The target was a PWI domain-containing protein from Rhabditida, and its sequence may represent just one domain: MQAMTAEERKKMIRDLIERIPTQKDDLFAYPIEWEFVDEDLVKSRVRPWVTKKIVEYIGEEEASLVDFVCDKVMAKSPPTKLLKDIAMVLDEEAEIFVVKMWRLLIYESESKRLGIPRSMGS

The site was a mostly helical surface, with a patch of hydrophobic side chains bordered by acidic loops. The starting binder was a nanobody, numbered here sequentially along its chain: EVQLVESGGGLVRAGGSLRLSCAASLRSLFDMGVTIGWFRQDPGKEREFVAAIGTADGSTSYPDSVKGRFTISKDNARNAVYLQMNNLKPEDTAVYYCAVRPLSPRRRDEYAYWGQGTQVTVSS

Backbone model:
């Protein structure tokens, strides 16, 4: 099943990153394969990232906001709707947060779809 | 377009009671764990803090001027916050406003998204 070399993995990751849009409008329009954004992906990849970013933005943990964001990702909420909600509490930081989270979602979902192993121990 | 709408104001005799409501037009606001505050204001004066509640943990805060007479509560299912005002005095006469305290580091101590207010008049 797995015969991927470290160099093949590195190339696949580099190629994937290069395909992720850099402009907000293109990023938000990216056709995410939502079937790969399942509970395991959100719990293992998205939630730790969201928790860390919310601490960076507000200076402390806020479990209600983390839960809200992760629930909306699981519900496949449009990024523009999520941005409007979060802007109410994070103001100008909301756009940066949602843009970065969307890059993460595209990367993680595409990496899972393409079968790119994160590591043997992850 | 966040909209907070106050209601329940009116004219009441001293010693009476009123219950104010603060309804948010956007359901998700309370789910994010914000703080909702009530304030009151006479014309030409600064707004006076009256009560606050955390929508997630339900923690409450009151100044001494209303402690024991006013009670703030929440109903997250109705996306609303309530201010029960008992033993009203003529000095409680004011326009009452509700507002949200944002989570942003730049504005932790400031409230935003103020409602239009509801008049409370306490006659002697």
């Amino acid at each position: 099943m797995q015969a991927m070399t470290a160099e093949e993995r590195k190339k696949m990751i580099r190629d994937l990153i290069e395909r992720i849009p850099t402009q907000k409008d293109d990023l938000f329009a990216y056709p995410i394969e939502w079937e790969f954004v399942d509970e395991d992906l959100v719990k293992s990849r998205v939630r730790p990232w969201v928790t860390k970013k919310i601490v960076e933005y507000i200076g402390e943990e806020e479990a209600s906001l983390v839960d809200f964001v992760c629930d909306k990702v699981m519900a496949k909420s449009p990024p523009t709707k999520l941005l409007k909600d979060i802007a109410m509490v994070l103001d100008e930081e909301a756009e940066i947060f949602v843009v970065k989270m969307w890059r993460l979602l595209i990367y993680e979902s595409e990496s899972k779809r393409l079968g790119i192993p994160r590591s043997m121990g992850s | 377009e966040v909209q907070l709408v106050e209601s329940g104001g009116g004219l009441v005799r001293a010693g009476g009671s009123l219950r104010l409501s603060c309804a948010a037009s956007l359901r998700s606001l309370f789910d994010m764990g914000v703080t909702i505050g009530w304030f009151r204001q006479d014309p030409g004066k600064e707004r006076e803090f009256v009560a606050a509640i955390g929508t997630a943990d339900g923690s409450t805060s009151y100044p001494d001027s209303v402690k024991g007479r006013f009670t703030i509560s929440k109903d997250n299912a109705r996306n609303a916050v309530y201010l029960q005002m008992n033993n009203l005095k003529p000095e409680d006469t004011a326009v009452y406003y509700c507002a949200v305290r944002p989570l942003s580091p730049r504005r932790r101590d400031e409230y935003a998204y103020w409602g239009q207010g509801t008049q409370v008049t306490v006659s002697s």

Nothing was measured in the laboratory; all structures and effects on binding were computed.

At the outset, the binder's first antigen-binding loop, CDR1, lay against target Leu65, Phe68, Asp85, Met88 and Val89. Its third, CDR3, paired backbone to backbone with target Val89 and reached toward the acidic rim. Each variant was built on the best design so far, called the parent, and its substitutions were kept only if it ranked higher.

The first variant combined Arg106Tyr and Arg108Lys in CDR3. Arg106 had formed a salt bridge with target Glu92, while Arg108 engaged target Glu60 and the Ile58 backbone. For predicted binding, the pair was inconsequential. No reliable pose emerged, so the result only hinted that neither arginine was essential.

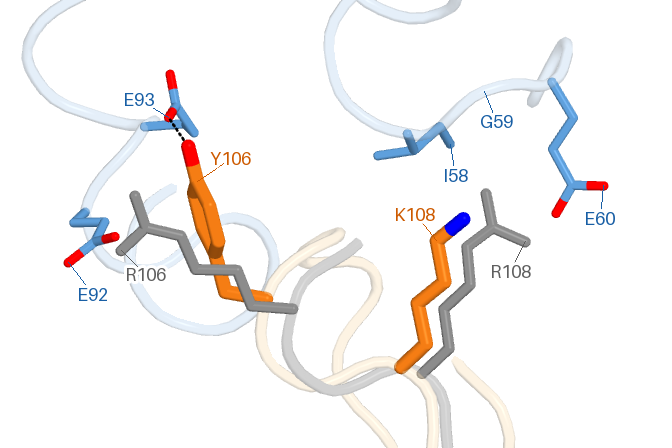
Arg106Tyr and Arg108Lys near target Ile58, Glu60 and Glu92, with old side chains gray, new ones orange and target residues blue. Only one of the repeated predictions is pictured each time, with dashes for its possible hydrogen bonds; only those that persist from model to model count as bonds in the text.

Pro105Arg replaced a CDR3 proline that rested on target Tyr57 and Ile58. It left the nanobody, by prediction, about as good a binder. The arginine formed a salt bridge with target Asp91, a gain perhaps offset by losing the proline's packing and binder Ser28's hydrogen bond to target Asp85.

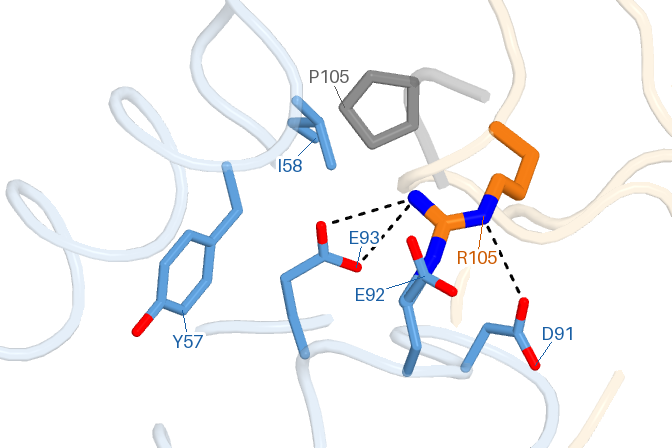
Pro105Arg near target Tyr57, Ile58 and Asp91.

Met32Ile changed a CDR1 residue touching target Leu65, Phe68, Asp85 and Val89. It seemed to leave computed affinity higher, and the variant became the parent. Isoleucine kept the hydrophobic partners and added a backbone hydrogen bond to target Ser64, while binder Val100 met target Met88. A shorter, less flexible side chain may have seated the loop better.

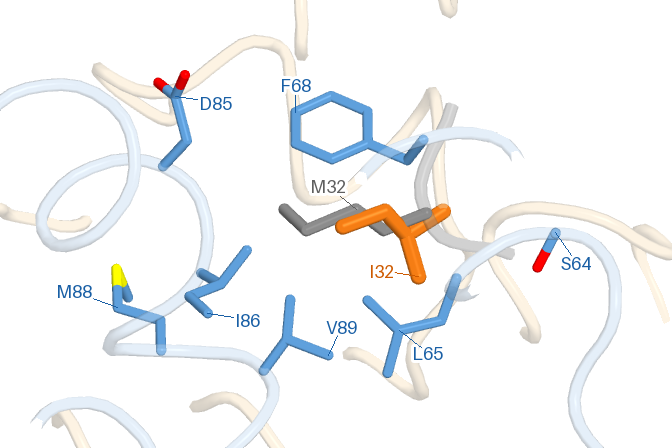
Met32Ile among target Ser64, Leu65, Phe68 and Val89.

Leu26Gln in CDR1 came with Leu103Tyr in CDR3. Leu26 had only grazed target Lys84, Asp85 and Met88, whereas Leu103 lay against target Ile58 and Val89, hydrogen-bonding to the latter backbone to backbone. Compared with the parent, the variant was predicted to bind more weakly. Its placement was uncertain, and Leu103 was the likelier cause only because it had been more involved.

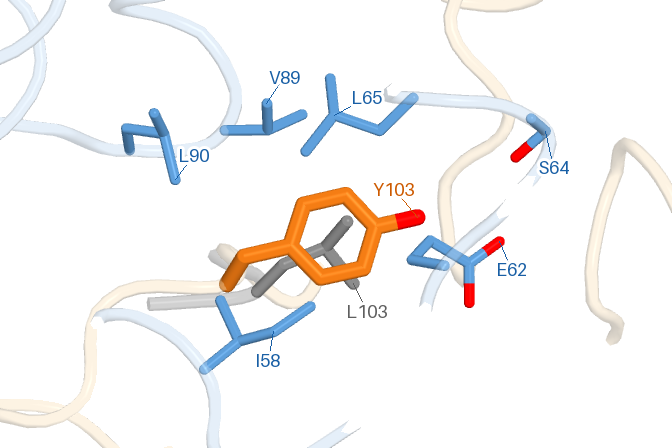
Leu103Tyr near target Ile58, Leu65 and Val89.

Leu103Tyr was next paired with Pro105Tyr, altering both the leucine on target Ile58 and Val89 and the proline on target Tyr57 and Ile58. For modelled binding, this was very harmful. The new contacts could not be established, though two aromatic rings might have crowded this stretch of CDR3.

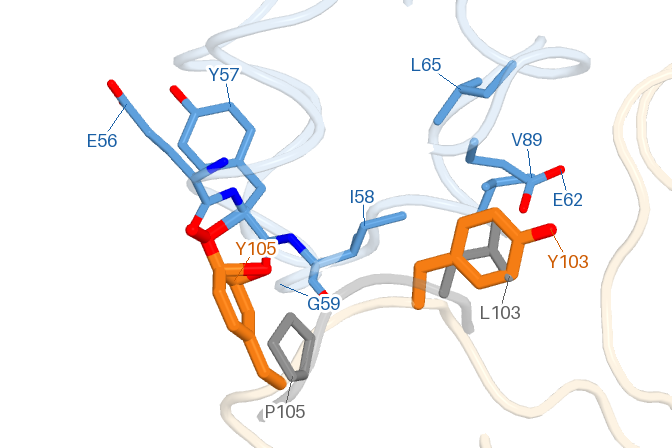
Leu103Tyr and Pro105Tyr beside target Tyr57, Ile58 and Val89.

Pro102Ile and Pro105Tyr removed the CDR3 prolines, the former touching target Asp91 and the latter target Tyr57 and Ile58. They left a much weaker predicted binder, with no dependable pose. Proline restricts the backbone, so the loop may have lost a useful shape, although added bulk could also have been responsible.

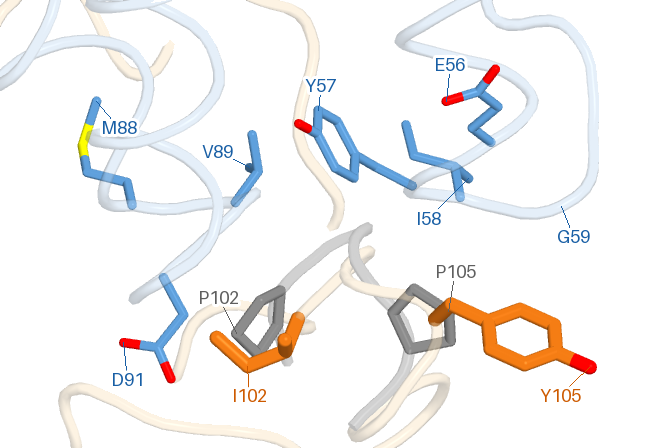
Pro102Ile and Pro105Tyr near target Tyr57, Ile58 and Asp91.

Pro102Leu and Arg106Tyr changed the proline against target Asp91 and the arginine paired with target Glu92. Expected affinity appeared lower, and the geometry was unresolved. Since Arg106Tyr had been tolerated in another combination, suspicion fell on Pro102Leu, without proof.

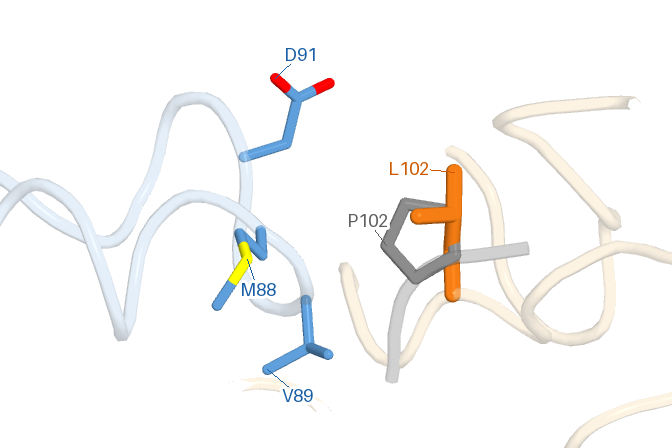
Pro102Leu beside target Met88, Val89 and Asp91.

Val100Tyr and Leu103Tyr enlarged CDR3 residues that had touched target Met88 and target Ile58 and Val89, respectively. Against the parent, the variant was computed to bind far more weakly. It could not be placed with confidence; possibly the patch lacked room for either ring.

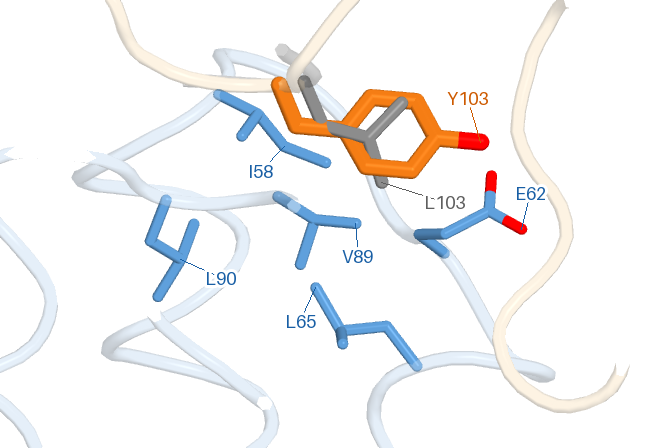
Leu103Tyr with target Ile58, Glu62 and Val89.

Ser104Asp and Arg106Leu replaced a CDR3 serine against target Leu90 and the arginine bridging to target Glu92. The pair was severely detrimental to predicted binding. No trustworthy contacts were available, but adding negative charge and removing positive charge plausibly suited the acidic rim poorly.

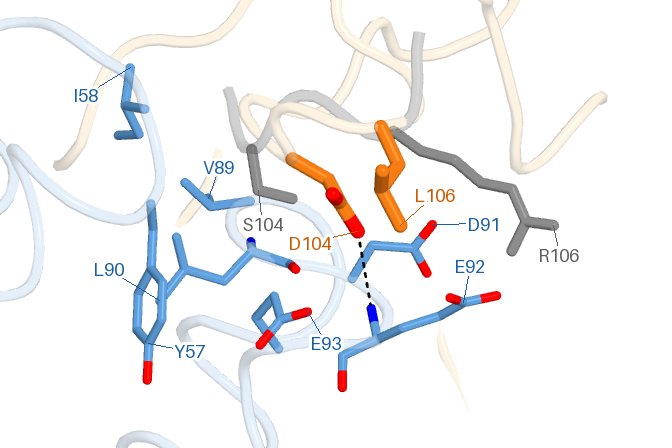
Ser104Asp and Arg106Leu near target Leu90, Asp91, Glu92 and Glu93.

Ile32Arg and Ser104Met altered both loops, where Ile32 had nestled among target Leu65, Phe68 and Val89 and Ser104 had touched target Leu90. The nanobody came out a far weaker binder in prediction, without a settled pose. Burying a charge among hydrophobic residues is usually costly, though the methionine may also have contributed.

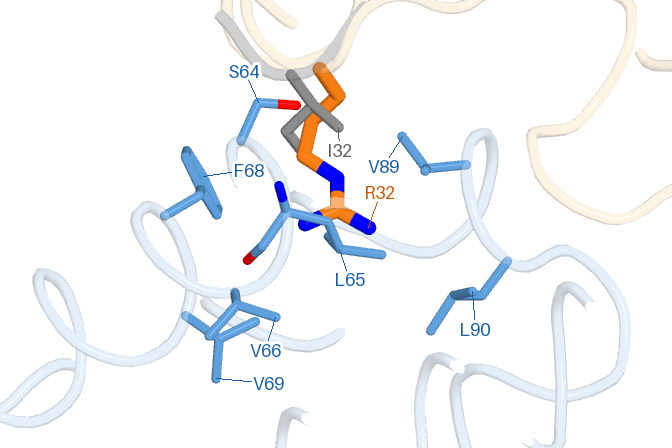
Ile32Arg, laid onto the parent's pose, near target Leu65, Phe68 and Val89.

Asp31Glu lengthened an acidic CDR1 residue lying against target Phe68. It seemed to leave modelled affinity about where it was. Glutamate touched the same ring, suggesting that the extra methylene added little.

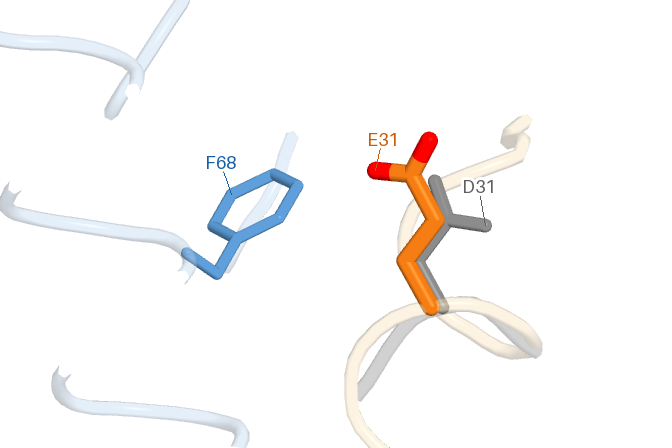
Asp31Glu beside target Phe68.

Asp31Glu returned with Ser104Thr, at positions touching target Phe68 and Leu90, respectively. This variant was predicted to bind more tightly than the parent, and both substitutions were carried forward. Glu31 stayed on Phe68, while Thr104 kept Leu90, hydrogen-bonded to its backbone and reached target Tyr57 and Glu93; binder Pro105 lost touch with Tyr57. Because Asp31Glu alone had changed little, threonine probably supplied the gain, adding a methyl group for packing while remaining small and uncharged.

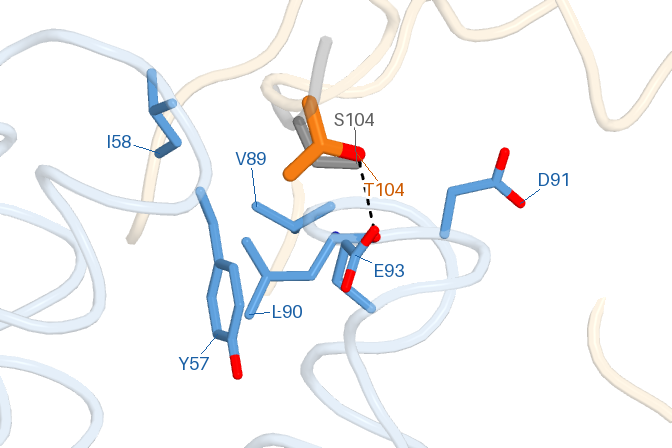
Ser104Thr among target Tyr57, Leu90 and Glu93.

Val34Thr in CDR1 and Leu103Gln in CDR3 introduced polar groups where both old residues had touched target Val89, and Leu103 also target Ile58. For computed binding, this was highly damaging. The arrangement remained uncertain, but polar side chains presumably made poorer partners for that nonpolar surface.

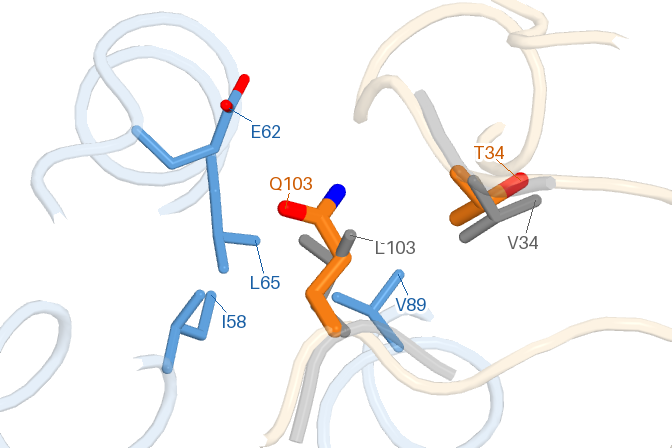
Val34Thr and Leu103Gln near target Ile58, Leu65 and Val89.

Val100Pro and Leu103Ile changed a valine now only brushing target Met88 and the leucine on target Ile58 and Val89. They left a binder expected to be far weaker, with no clear pose. Proline might have distorted CDR3, or isoleucine's branch near the backbone might have disturbed the pairing with Val89.

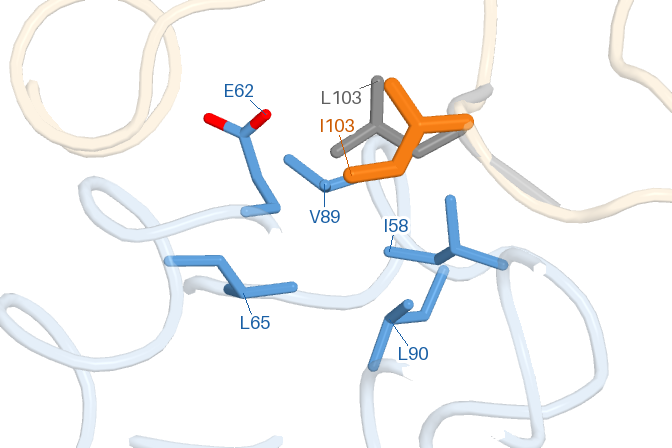
Leu103Ile beside target Ile58, Leu65 and Val89.

Gly54Arg in CDR2 accompanied Pro105Arg in CDR3; neither old residue had a consistent target contact in this parent. Predicted affinity appeared higher, and the variant became the parent. Arg105 formed a salt bridge with target Asp91 and binder Arg106 gained one with target Glu60, while Arg54 found no stable partner. Added positive charge plausibly complemented the acidic rim. However, Pro105Arg alone had been neutral in an earlier parent, so the gain could have depended on Arg54 or on the proline now having less packing to lose.

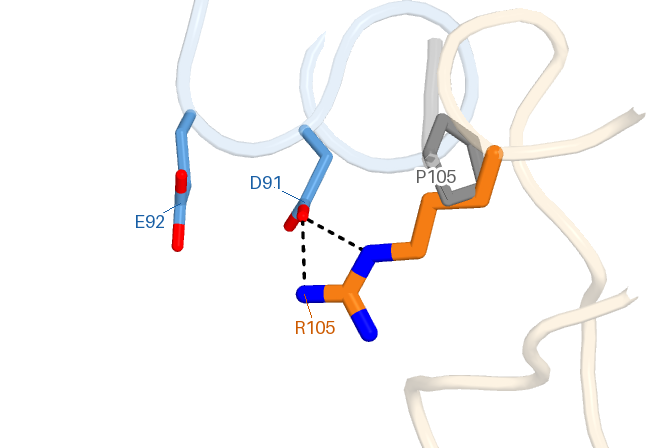
Pro105Arg near target Asp91 and Glu92.

Ile32Leu moved the branch point of the side chain that touched target Leu65, Phe68 and Val89. Relative to the parent, the variant was modelled as binding far more weakly. Leucine kept Phe68 and Val89 but lost Leu65 and the hydrogen bond to target Ser64. Binder Ser28 also let go of target Phe68 and Asp85, and new contacts from binder Leu26 and Pro102 evidently did not compensate. With isoleucine also preferred over methionine, this position seemed to depend on shape as well as hydrophobicity.

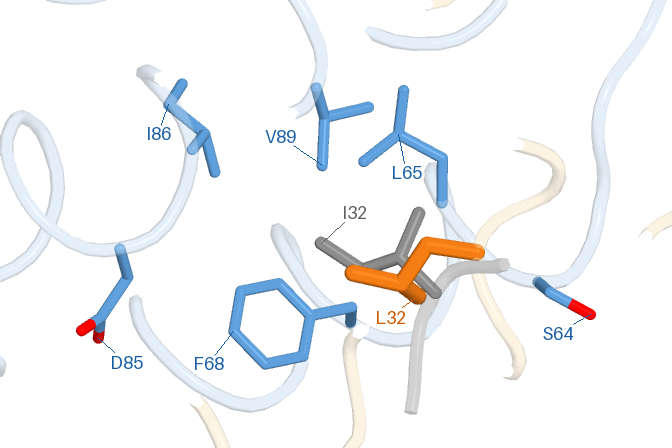
Ile32Leu among target Ser64, Leu65, Phe68 and Val89.

Leu29Tyr and Ile32Pro changed the CDR1 leucine on target Met88 and the isoleucine at target Ser64, Leu65, Phe68 and Val89. For predicted binding, they were very harmful. No credible pose showed why, though proline could have bent the loop or tyrosine crowded Met88.

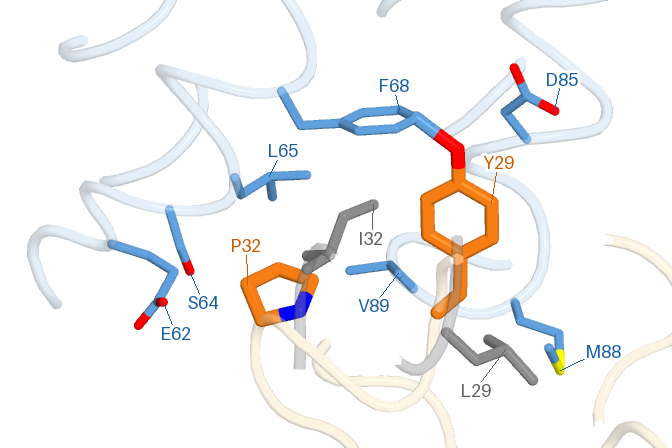
Leu29Tyr and Ile32Pro near target Ser64, Phe68 and Met88.

Ser28Asp and Leu103Tyr replaced a CDR1 serine that touched target Phe68 and hydrogen-bonded to the Asp85 backbone, and the leucine against target Ile58, Glu62 and Val89. They left a much weaker computed binder, whose contacts could not be assigned. Repulsion from Asp85 was plausible, but every variant containing Leu103Tyr had fared poorly.

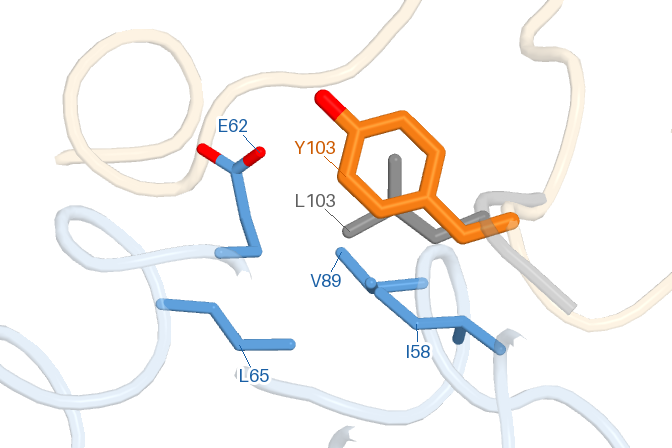
Leu103Tyr near target Ile58, Glu62, Leu65 and Val89.

The best design overall carried Asp31Glu, Met32Ile, Gly54Arg, Ser104Thr and Pro105Arg: EVQLVESGGGLVRAGGSLRLSCAASLRSLFEIGVTIGWFRQDPGKEREFVAAIRTADGSTSYPDSVKGRFTISKDNARNAVYLQMNNLKPEDTAVYYCAVRPLTRRRRDEYAYWGQGTQVTVSS

It was predicted to bind far better than the starting nanobody, although its interface was modelled with only moderate confidence.

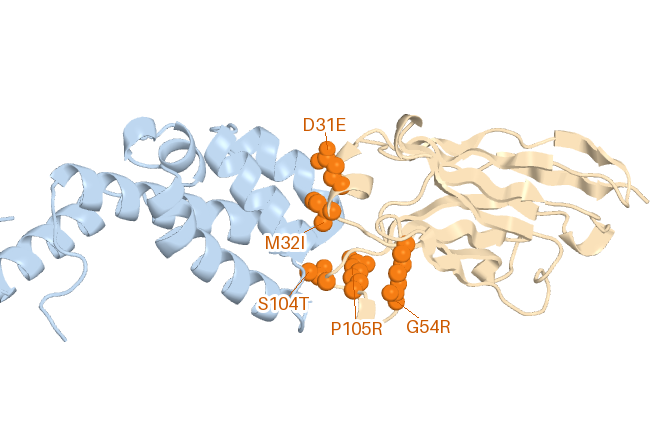
The whole final complex, with the target pale blue, the binder pale orange and side chains differing from the start as orange spheres.

Taken together, the predictions favored closely fitted aliphatic side chains around target Val89. Binder position 32 gave the clearest evidence, preferring isoleucine to methionine or leucine against target Leu65 and Phe68. Binder Leu103 appeared to anchor CDR3 through packing and backbone pairing, although it was never changed alone. Binder Leu29, Val34, Val100 and Tyr113 covered the remaining surface of target Met88 and Val89, with binder Ser28 against target Asp85. Toward the rim, the predictions favored a small hydroxyl-bearing threonine at binder position 104 and accepted either acidic residue at 31. The best design also placed arginines at 105 and 106 opposite target Asp91 and Glu60, though a new salt bridge alone did not ensure a gain.

The predictions disfavored variants that put aromatic, polar or charged side chains into the aliphatic core, added acids at binder positions 28 or 104, removed Pro102, or introduced proline at 32 or 100. Those warnings all came from paired substitutions, so they were less certain than the preference for Ile32. The favored binder kept a snug hydrophobic center and offered positive charge at its edge.